# Reshaping an antibody Fv against a DUF4262 protein

The target is a DUF4262 domain-containing protein from Micrococcaceae.

Target sequence: MCTICAPDSPQAQLNRDISQDIKNDGCSVMLYQNPDETTRFGHTIGLSAKGHPELMIWEEDTTFVVKMLRNLAHGIVHHGQRFERDDITYWFGFALTFEEIVNVEEIAPIAMCRYGEGTRVLMVVPAEEQDGGYLELEDEDEPYDRRGR

Starting Fv, with heavy chain (HC) and light chain (LC) each numbered sequentially: VH: DVQLQESGPSLVKPSQTLSLTCSVTGDSSSLPSWSWIRKFPGNRLEYMGYVIYDDLTLYNPSLKSRISITRDTSKNQYYLDLNSVTTEDTATYYCANGGFDYWGQGTLVTVSA VL: DIVLTQSPATLSVTPGNSVSLSCRASQSVSRFLHWYQQKSHESPRLLIKAASERMSGIPSRFSGSGSGTDFTLSINSVETEDFGMYFCQQAARRNGTFGGGTKLEIK

The predicted pose of the binder on its target:
Amino acid sequence: MCTICAPDSPQAQLNRDISQDIKNDGCSVMLYQNPDETTRFGHTIGLSAKGHPELMIWEEDTTFVVKMLRNLAHGIVHHGQRFERDDITYWFGFALTFEEIVNVEEIAPIAMCRYGEGTRVLMVVPAEEQDGGYLELEDEDEPYDRRGR
Amino acid sequence: DVQLQESGPSLVKPSQTLSLTCSVTGDSSSLPSWSWIRKFPGNRLEYMGYVIYDDLTLYNPSLKSRISITRDTSKNQYYLDLNSVTTEDTATYYCANGGFDYWGQGTLVTVSA
Amino acid sequence: DIVLTQSPATLSVTPGNSVSLSCRASQSVSRFLHWYQQKSHESPRLLIKAASERMSGIPSRFSGSGSGTDFTLSINSVETEDFGMYFCQQAARRNGTFGGGTKLEIK
Repeated sequence: MCTICAPDSPQAQLNRDISQDIKNDGCSVMLYQNPDETTRFGHTIGLSAKGHPELMIWEEDTTFVVKMLRNLAHGIVHHGQRFERDDITYWFGFALTFEEIVNVEEIAPIAMCRYGEGTRVLMVVPAEEQDGGYLELEDEDEPYDRRGR
Repeated sequence: DVQLQESGPSLVKPSQTLSLTCSVTGDSSSLPSWSWIRKFPGNRLEYMGYVIYDDLTLYNPSLKSRISITRDTSKNQYYLDLNSVTTEDTATYYCANGGFDYWGQGTLVTVSA
Repeated sequence: DIVLTQSPATLSVTPGNSVSLSCRASQSVSRFLHWYQQKSHESPRLLIKAASERMSGIPSRFSGSGSGTDFTLSINSVETEDFGMYFCQQAARRNGTFGGGTKLEIK
């Protein structure tokens, strides 16, 4: 049972904003930030409806996270691009790969609420840092949630 | 089946801005990123930066304060502006896609008083 | 910054013989090293991607090997069209550094 997406949930405005982004752009970007507004990580919401895992970036630079996720999502939504775990891409001129997040419920609960228990998330990482294709991430603090725009 | 062509001046004076255009023809709609590279006298190659889809840019830090790369998707063109040039900026300038499978023919730009 | 050192700077060879060109990185770049050929008055041409992946249309006499910091481009039975400059480039980091090049010339 997922109450996060209900019309009367404490996150109702966030859910409406996410739905509007998906309608307008084909996906939304969700940021999890520290109290000082530095970024901890961001992920997409909406790619699941296109049969593609959501994408995630673990980086401090908010602008980089938002723009990189939006550009990758644009290729998926508008150009038929597909990425899978352990693929290598040079979209940005250097080698990136995709590692699958094991603990999706802890890391991307809103995406899982929207798309169900089968929701997949791929973290985009420099390919030289790949560690076997699967990641379990620590969710040490409650990040400050907001829509990446 | 993608073709790239650089255009712009062949001579620029010191302290001016070097401005180049890369024109892209052929089926490039699925190629997400575009770059500028230069080759100095003595055969040293240097990447300069990338522009991705709309306007995400990633620049070589050595050029960060002087470089701007922009794109006009309606014209299928992207542009290089390099400010405050010196004779050390004399080079052959190439445009290429981000995967470097497609390169322009290159254009020699000489910076001289 | 990652420095790529190519050796030798110039390599003279008689057509038909085989050669190896070296690229050494100052830090590990994993397998993410590319090789380019540039003939006189031409643009660079990507030969080998990610250390060993030969691009479509590149003759089988070209091969690449290595990982980490030490990489080799091998050309078996050099042909006259192979003479020119060869560059390596790391694609592991955003600052895609090129090596200084090796000139392959006729002996």

Every structure and binding outcome here comes from computation rather than experiment.

## The HC loops and the target's aromatic residues

The first candidate's mutations, HC Y53→H and HC D55→Q, are predicted to strongly disfavor binding. In the starting design, Y53 rests against target N71, H74, H79 and W91, while D55 grazes target K67. The variant has no reliable pose. A smaller ring may cover that patch poorly, or the lost negative charge may matter near the lysine.

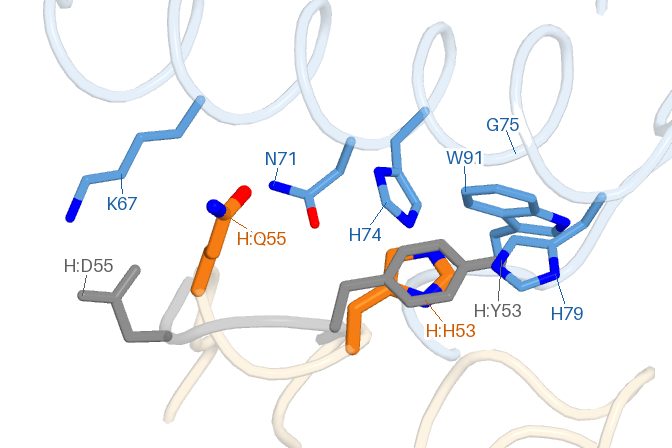
HC Y53→H and D55→Q overlaid on the earlier pose near target K67, N71, H74, H79 and W91, with old side chains gray, new ones orange and target residues blue. In every panel, a dashed line is a polar contact in that particular model; the description keeps to bonds found in a majority of the models.

In the HC S33→A and HC I52→A variant, predicted binding is stronger than in the baseline. Position 33 trades a hydrogen bond to the target's W91 backbone for packing on F92, and position 52 now only brushes target N71 and F92. The pose shifts: HC P32 reaches F92, HC S30 reaches target H79, and HC Y53 gives up H79 and W91 while gaining a backbone hydrogen bond to N71. Small nonpolar side chains may let the loops settle around F92. This pair becomes the baseline.

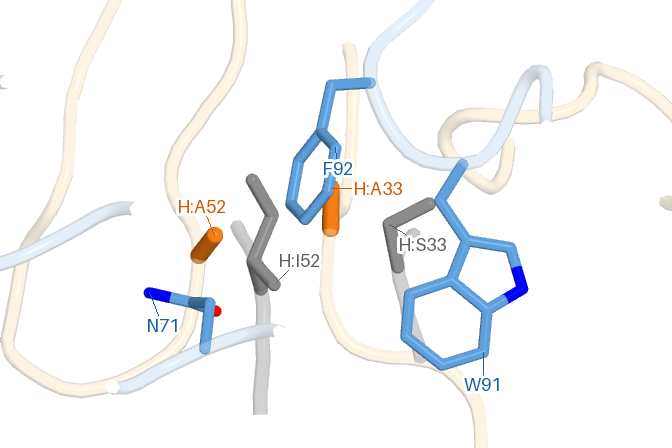
HC S33→A and I52→A beside target N71, W91 and F92.

## The LC edge near target I88

Relative to the baseline, LC R31→I makes the modelled interaction stronger. The arginine only skims target I88, and the isoleucine finds no lasting partner. Elsewhere, HC contacts with target L135 and L137 disappear. The contacts don't explain the gain, but I31 carries forward.

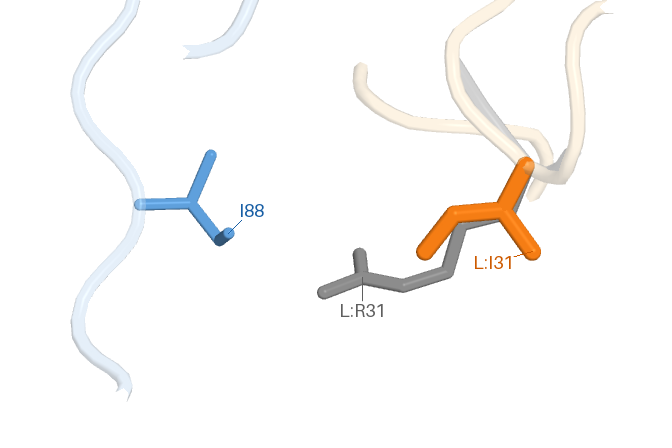
LC R31→I next to target I88.

## Around target H79, Y90 and F92

Together, HC S30→R and HC F100→V are expected to lower affinity sharply. In the baseline, S30 sits against target H79 and F100 lies just within reach of target G93. The variant cannot be placed with confidence. Arginine may crowd the histidine, or losing the phenylalanine may unsettle HC CDR3.

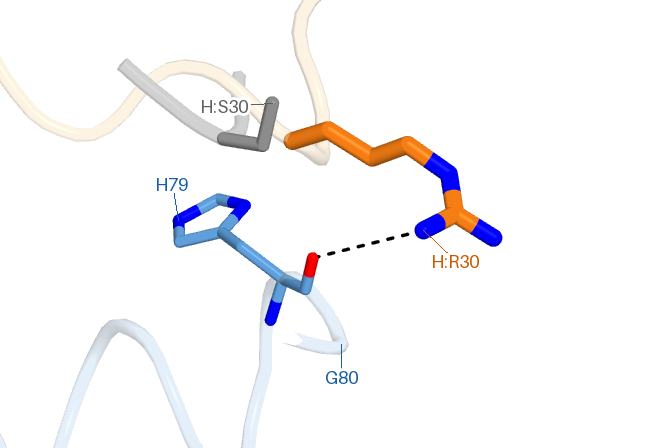
HC S30→R near target H79 and G80.

Combining HC P32→V with HC L56→P heavily disfavors binding in the model. P32 normally nestles against target W91 and F92, and L56 against K67 and M68 on a target helix. No dependable pose emerges. Removing one proline and adding another could reshape both loops, though either change might be enough.

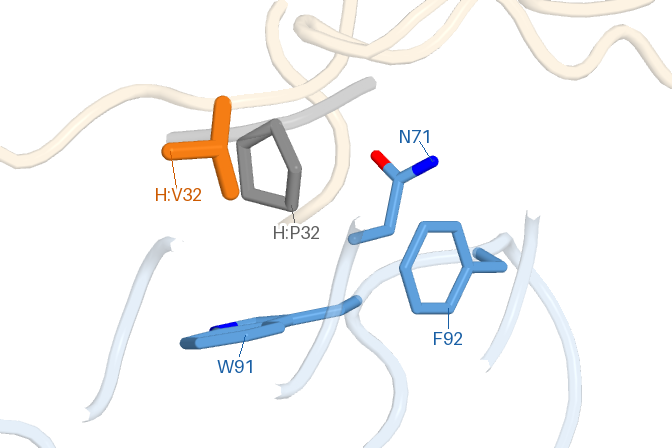
HC P32→V overlaid on the earlier pose, with target N71, W91 and F92.

With HC Y50→V and LC K49→L, predicted binding is far weaker than in the baseline. Y50 leans on target F92, and K49, a framework residue, on target Y90. The variant's position is uncertain. Both replacements have less reach, which may leave those rings poorly supported, but their effects can't be separated.

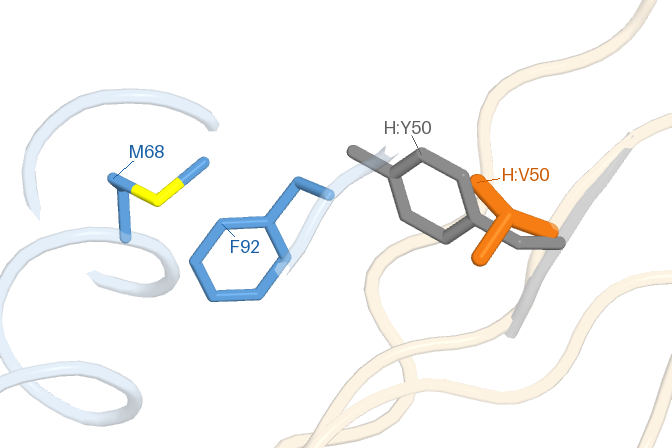
HC Y50→V overlaid on the earlier pose, with target M68 and F92.

## The LC against target residues 90 to 93

Compared with the baseline, LC G96→P weakens the computed interaction. Glycine has no stable target contact, whereas proline meets target G93. HC L56 also gains target F92, but HC P32 loses it and HC S30 leaves target H79. Proline's constrained backbone may alter how the two chains sit, costing more than the new contacts repay.

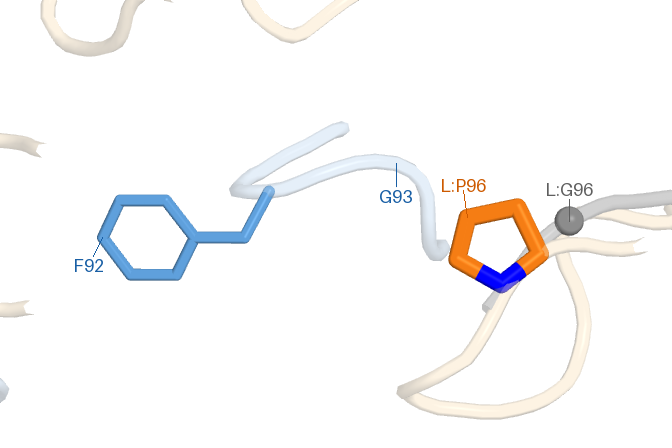
LC G96→P beside target F92 and G93.

LC H34→Y with LC A50→T is expected to cut affinity steeply. H34 lies against target Y90, which A50 just brushes, and the variant yields no trustworthy pose. Both replacements are larger, so crowding around Y90 is a plausible cause.

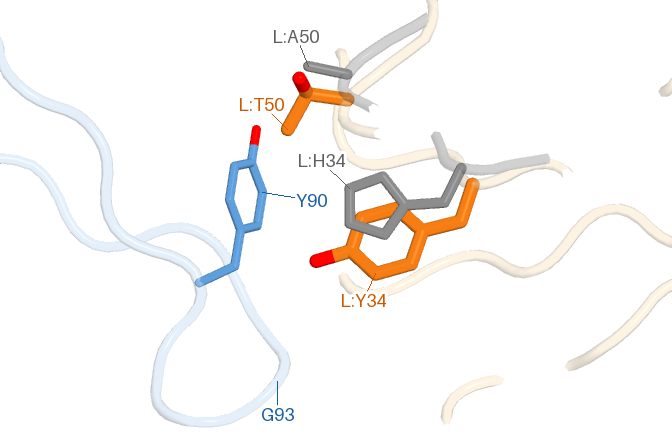
LC H34→Y and A50→T overlaid on the earlier pose, with target Y90 and G93.

## The HC rim at target H79

HC S30→D has a roughly neutral influence on predicted binding. Serine's packing on target H79 gives way to glancing contacts with H79 and W91. That packing therefore seems dispensable, and the negative charge brings no evident benefit. The baseline keeps serine.

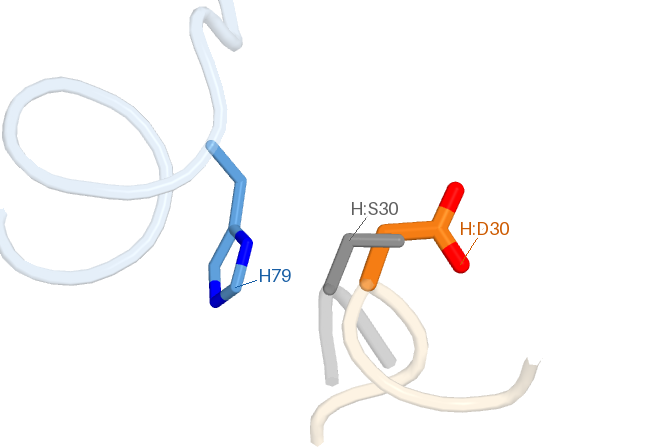
HC S30→D beside target H79.

In the variant carrying HC S30→I and HC G98→P, modelled binding is weaker than in the baseline. I30 only grazes target H79. G98 forms a backbone hydrogen bond with target G93, whereas P98 bonds to and packs on F92 instead. HC P32 moves from target W91 and F92 to H79, while HC Y50 and A52 pick up W91 and A52 loses F92. This rearrangement may fit the target loop less well, though neither mutation is tested alone.

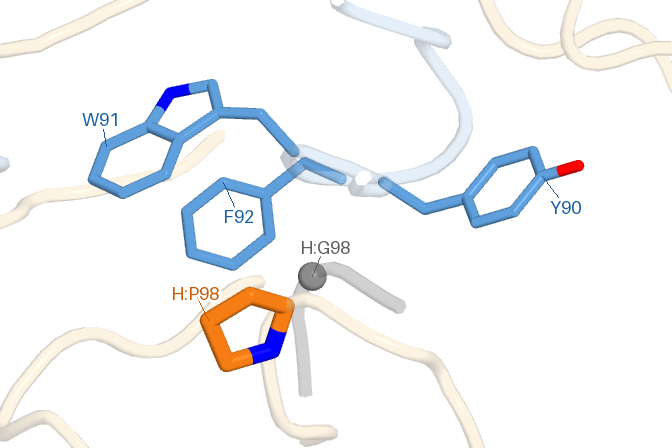
HC G98→P with target Y90, W91 and F92.

## The flanks at target K67 and E128

Against the baseline, HC D55→E plus LC A92→I makes the predicted interaction weaker. Position 55 still hardly reaches target K67, and position 92 still meets target E128, but LC F32 loses its own E128 contact. The bulkier isoleucine may get in the way, though so small a contact change is only a partial explanation.

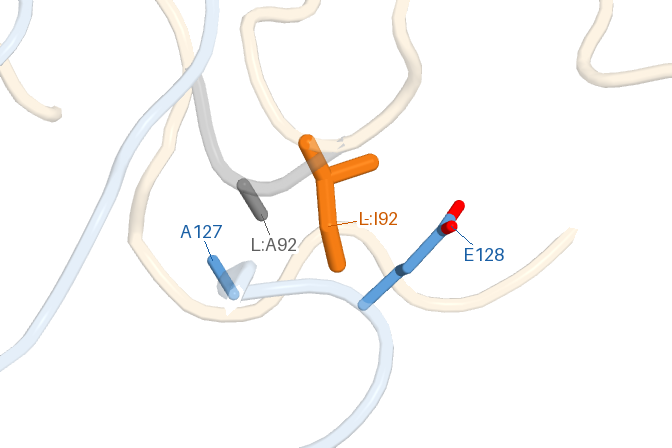
LC A92→I near target A127 and E128.

HC Y50→D with LC F32→I is expected to leave affinity about intact. Position 50 swaps packing on target F92 for a hydrogen bond to the G93 backbone. I32 keeps the ring's contacts with target I88, Y90, A95 and A127, missing only E128. HC L58 gains target F64, F92 and F94, perhaps offsetting lost contacts at HC S30, P32 and G98. Neither aromatic residue appears indispensable, and the baseline stays.

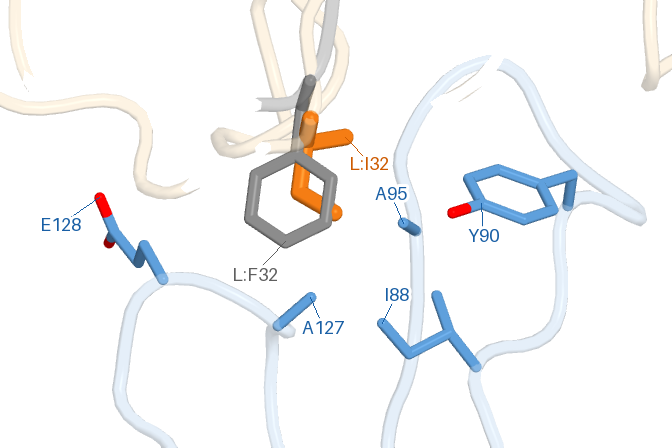
LC F32→I among target I88, Y90, A95, A127 and E128.

The pairing of HC A33→T and HC L56→R is predicted to work strongly against binding. A33 fits against target F92 and L56 against target K67 and M68, but the variant has no convincing pose. Threonine may crowd the ring, or arginine may be repelled by the lysine.

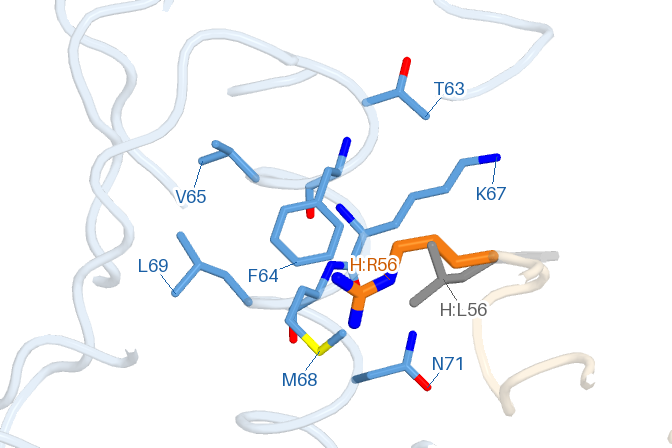
HC L56→R overlaid on the earlier pose, with target residues including F64, K67, M68 and N71.

## LC CDR3 along the target loop

With LC A91→P and LC G96→L, computed binding is stronger than in the baseline. P91 preserves alanine's packing on target Y90 and its backbone hydrogen bond with target A95. L96 adds contacts with target G93 and F94. Leucine may fill a nonpolar gap without the backbone constraint that proline imposed at 96, while P91 may steady the loop. The credit belongs to the pair, and both are kept.

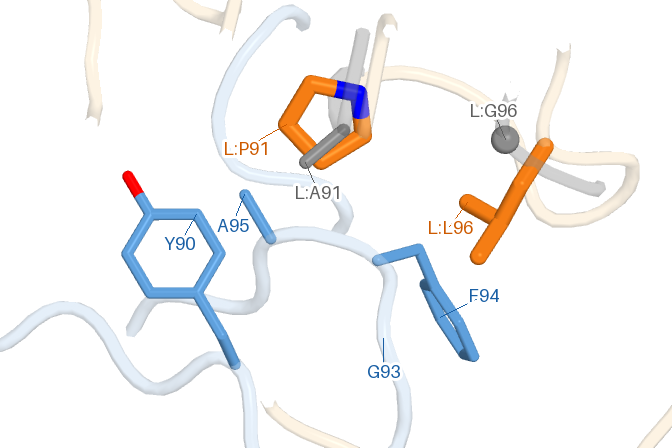
LC A91→P and G96→L along target Y90, G93, F94 and A95.

## What this target wants from a binder

The best design combines HC S33→A and I52→A with LC R31→I, A91→P and G96→L. Its predicted binding is far better than the starting Fv's, with a confidently modelled interface.

Final sequence: VH: DVQLQESGPSLVKPSQTLSLTCSVTGDSSSLPAWSWIRKFPGNRLEYMGYVAYDDLTLYNPSLKSRISITRDTSKNQYYLDLNSVTTEDTATYYCANGGFDYWGQGTLVTVSA VL: DIVLTQSPATLSVTPGNSVSLSCRASQSVSIFLHWYQQKSHESPRLLIKAASERMSGIPSRFSGSGSGTDFTLSINSVETEDFGMYFCQQPARRNLTFGGGTKLEIK

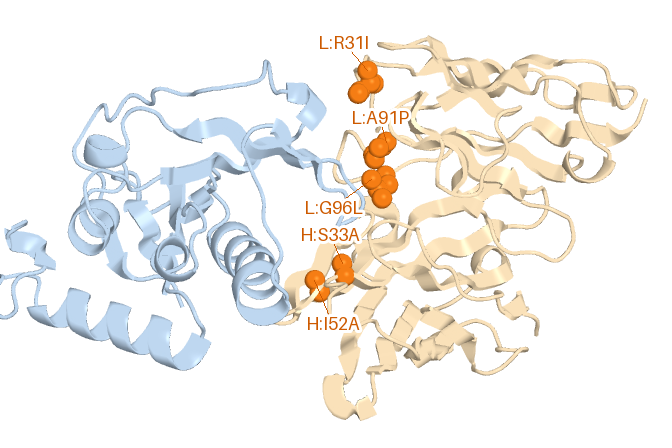
The final complex, with the target pale blue, the binder pale orange and side chains that differ from the start as orange spheres.

The predictions favor a close fit around the target's loop from Y90 to A95. Compact nonpolar residues at HC P32, A33 and A52 join HC Y50 around F92. LC F32, H34, K49 and P91 surround Y90, and the hydrophobic LC L96 covers G93 and F94. Backbone hydrogen bonds run from HC G98 to target G93 and from LC P91 to target A95.

On the flanks, HC Y53 and L56 supply aromatic and aliphatic packing against the target's helical stretch from K67 to H74. Complementary charges complete the model, although no candidate tests them: HC D54 pairs with target R70, LC R93 with target E128, and LC R94 with target E59.

The predictions favor isoleucine over arginine at LC 31, and tolerate aspartate at HC 30 or the combination of HC D50 and LC I32. They disfavor proline at LC 96. Less certainly, because these changes come in pairs, they argue against extra bulk at HC 33 or LC 34, 50 and 92, proline at HC 56 or 98, arginine at HC 30 or 56, and replacing HC P32 or Y53.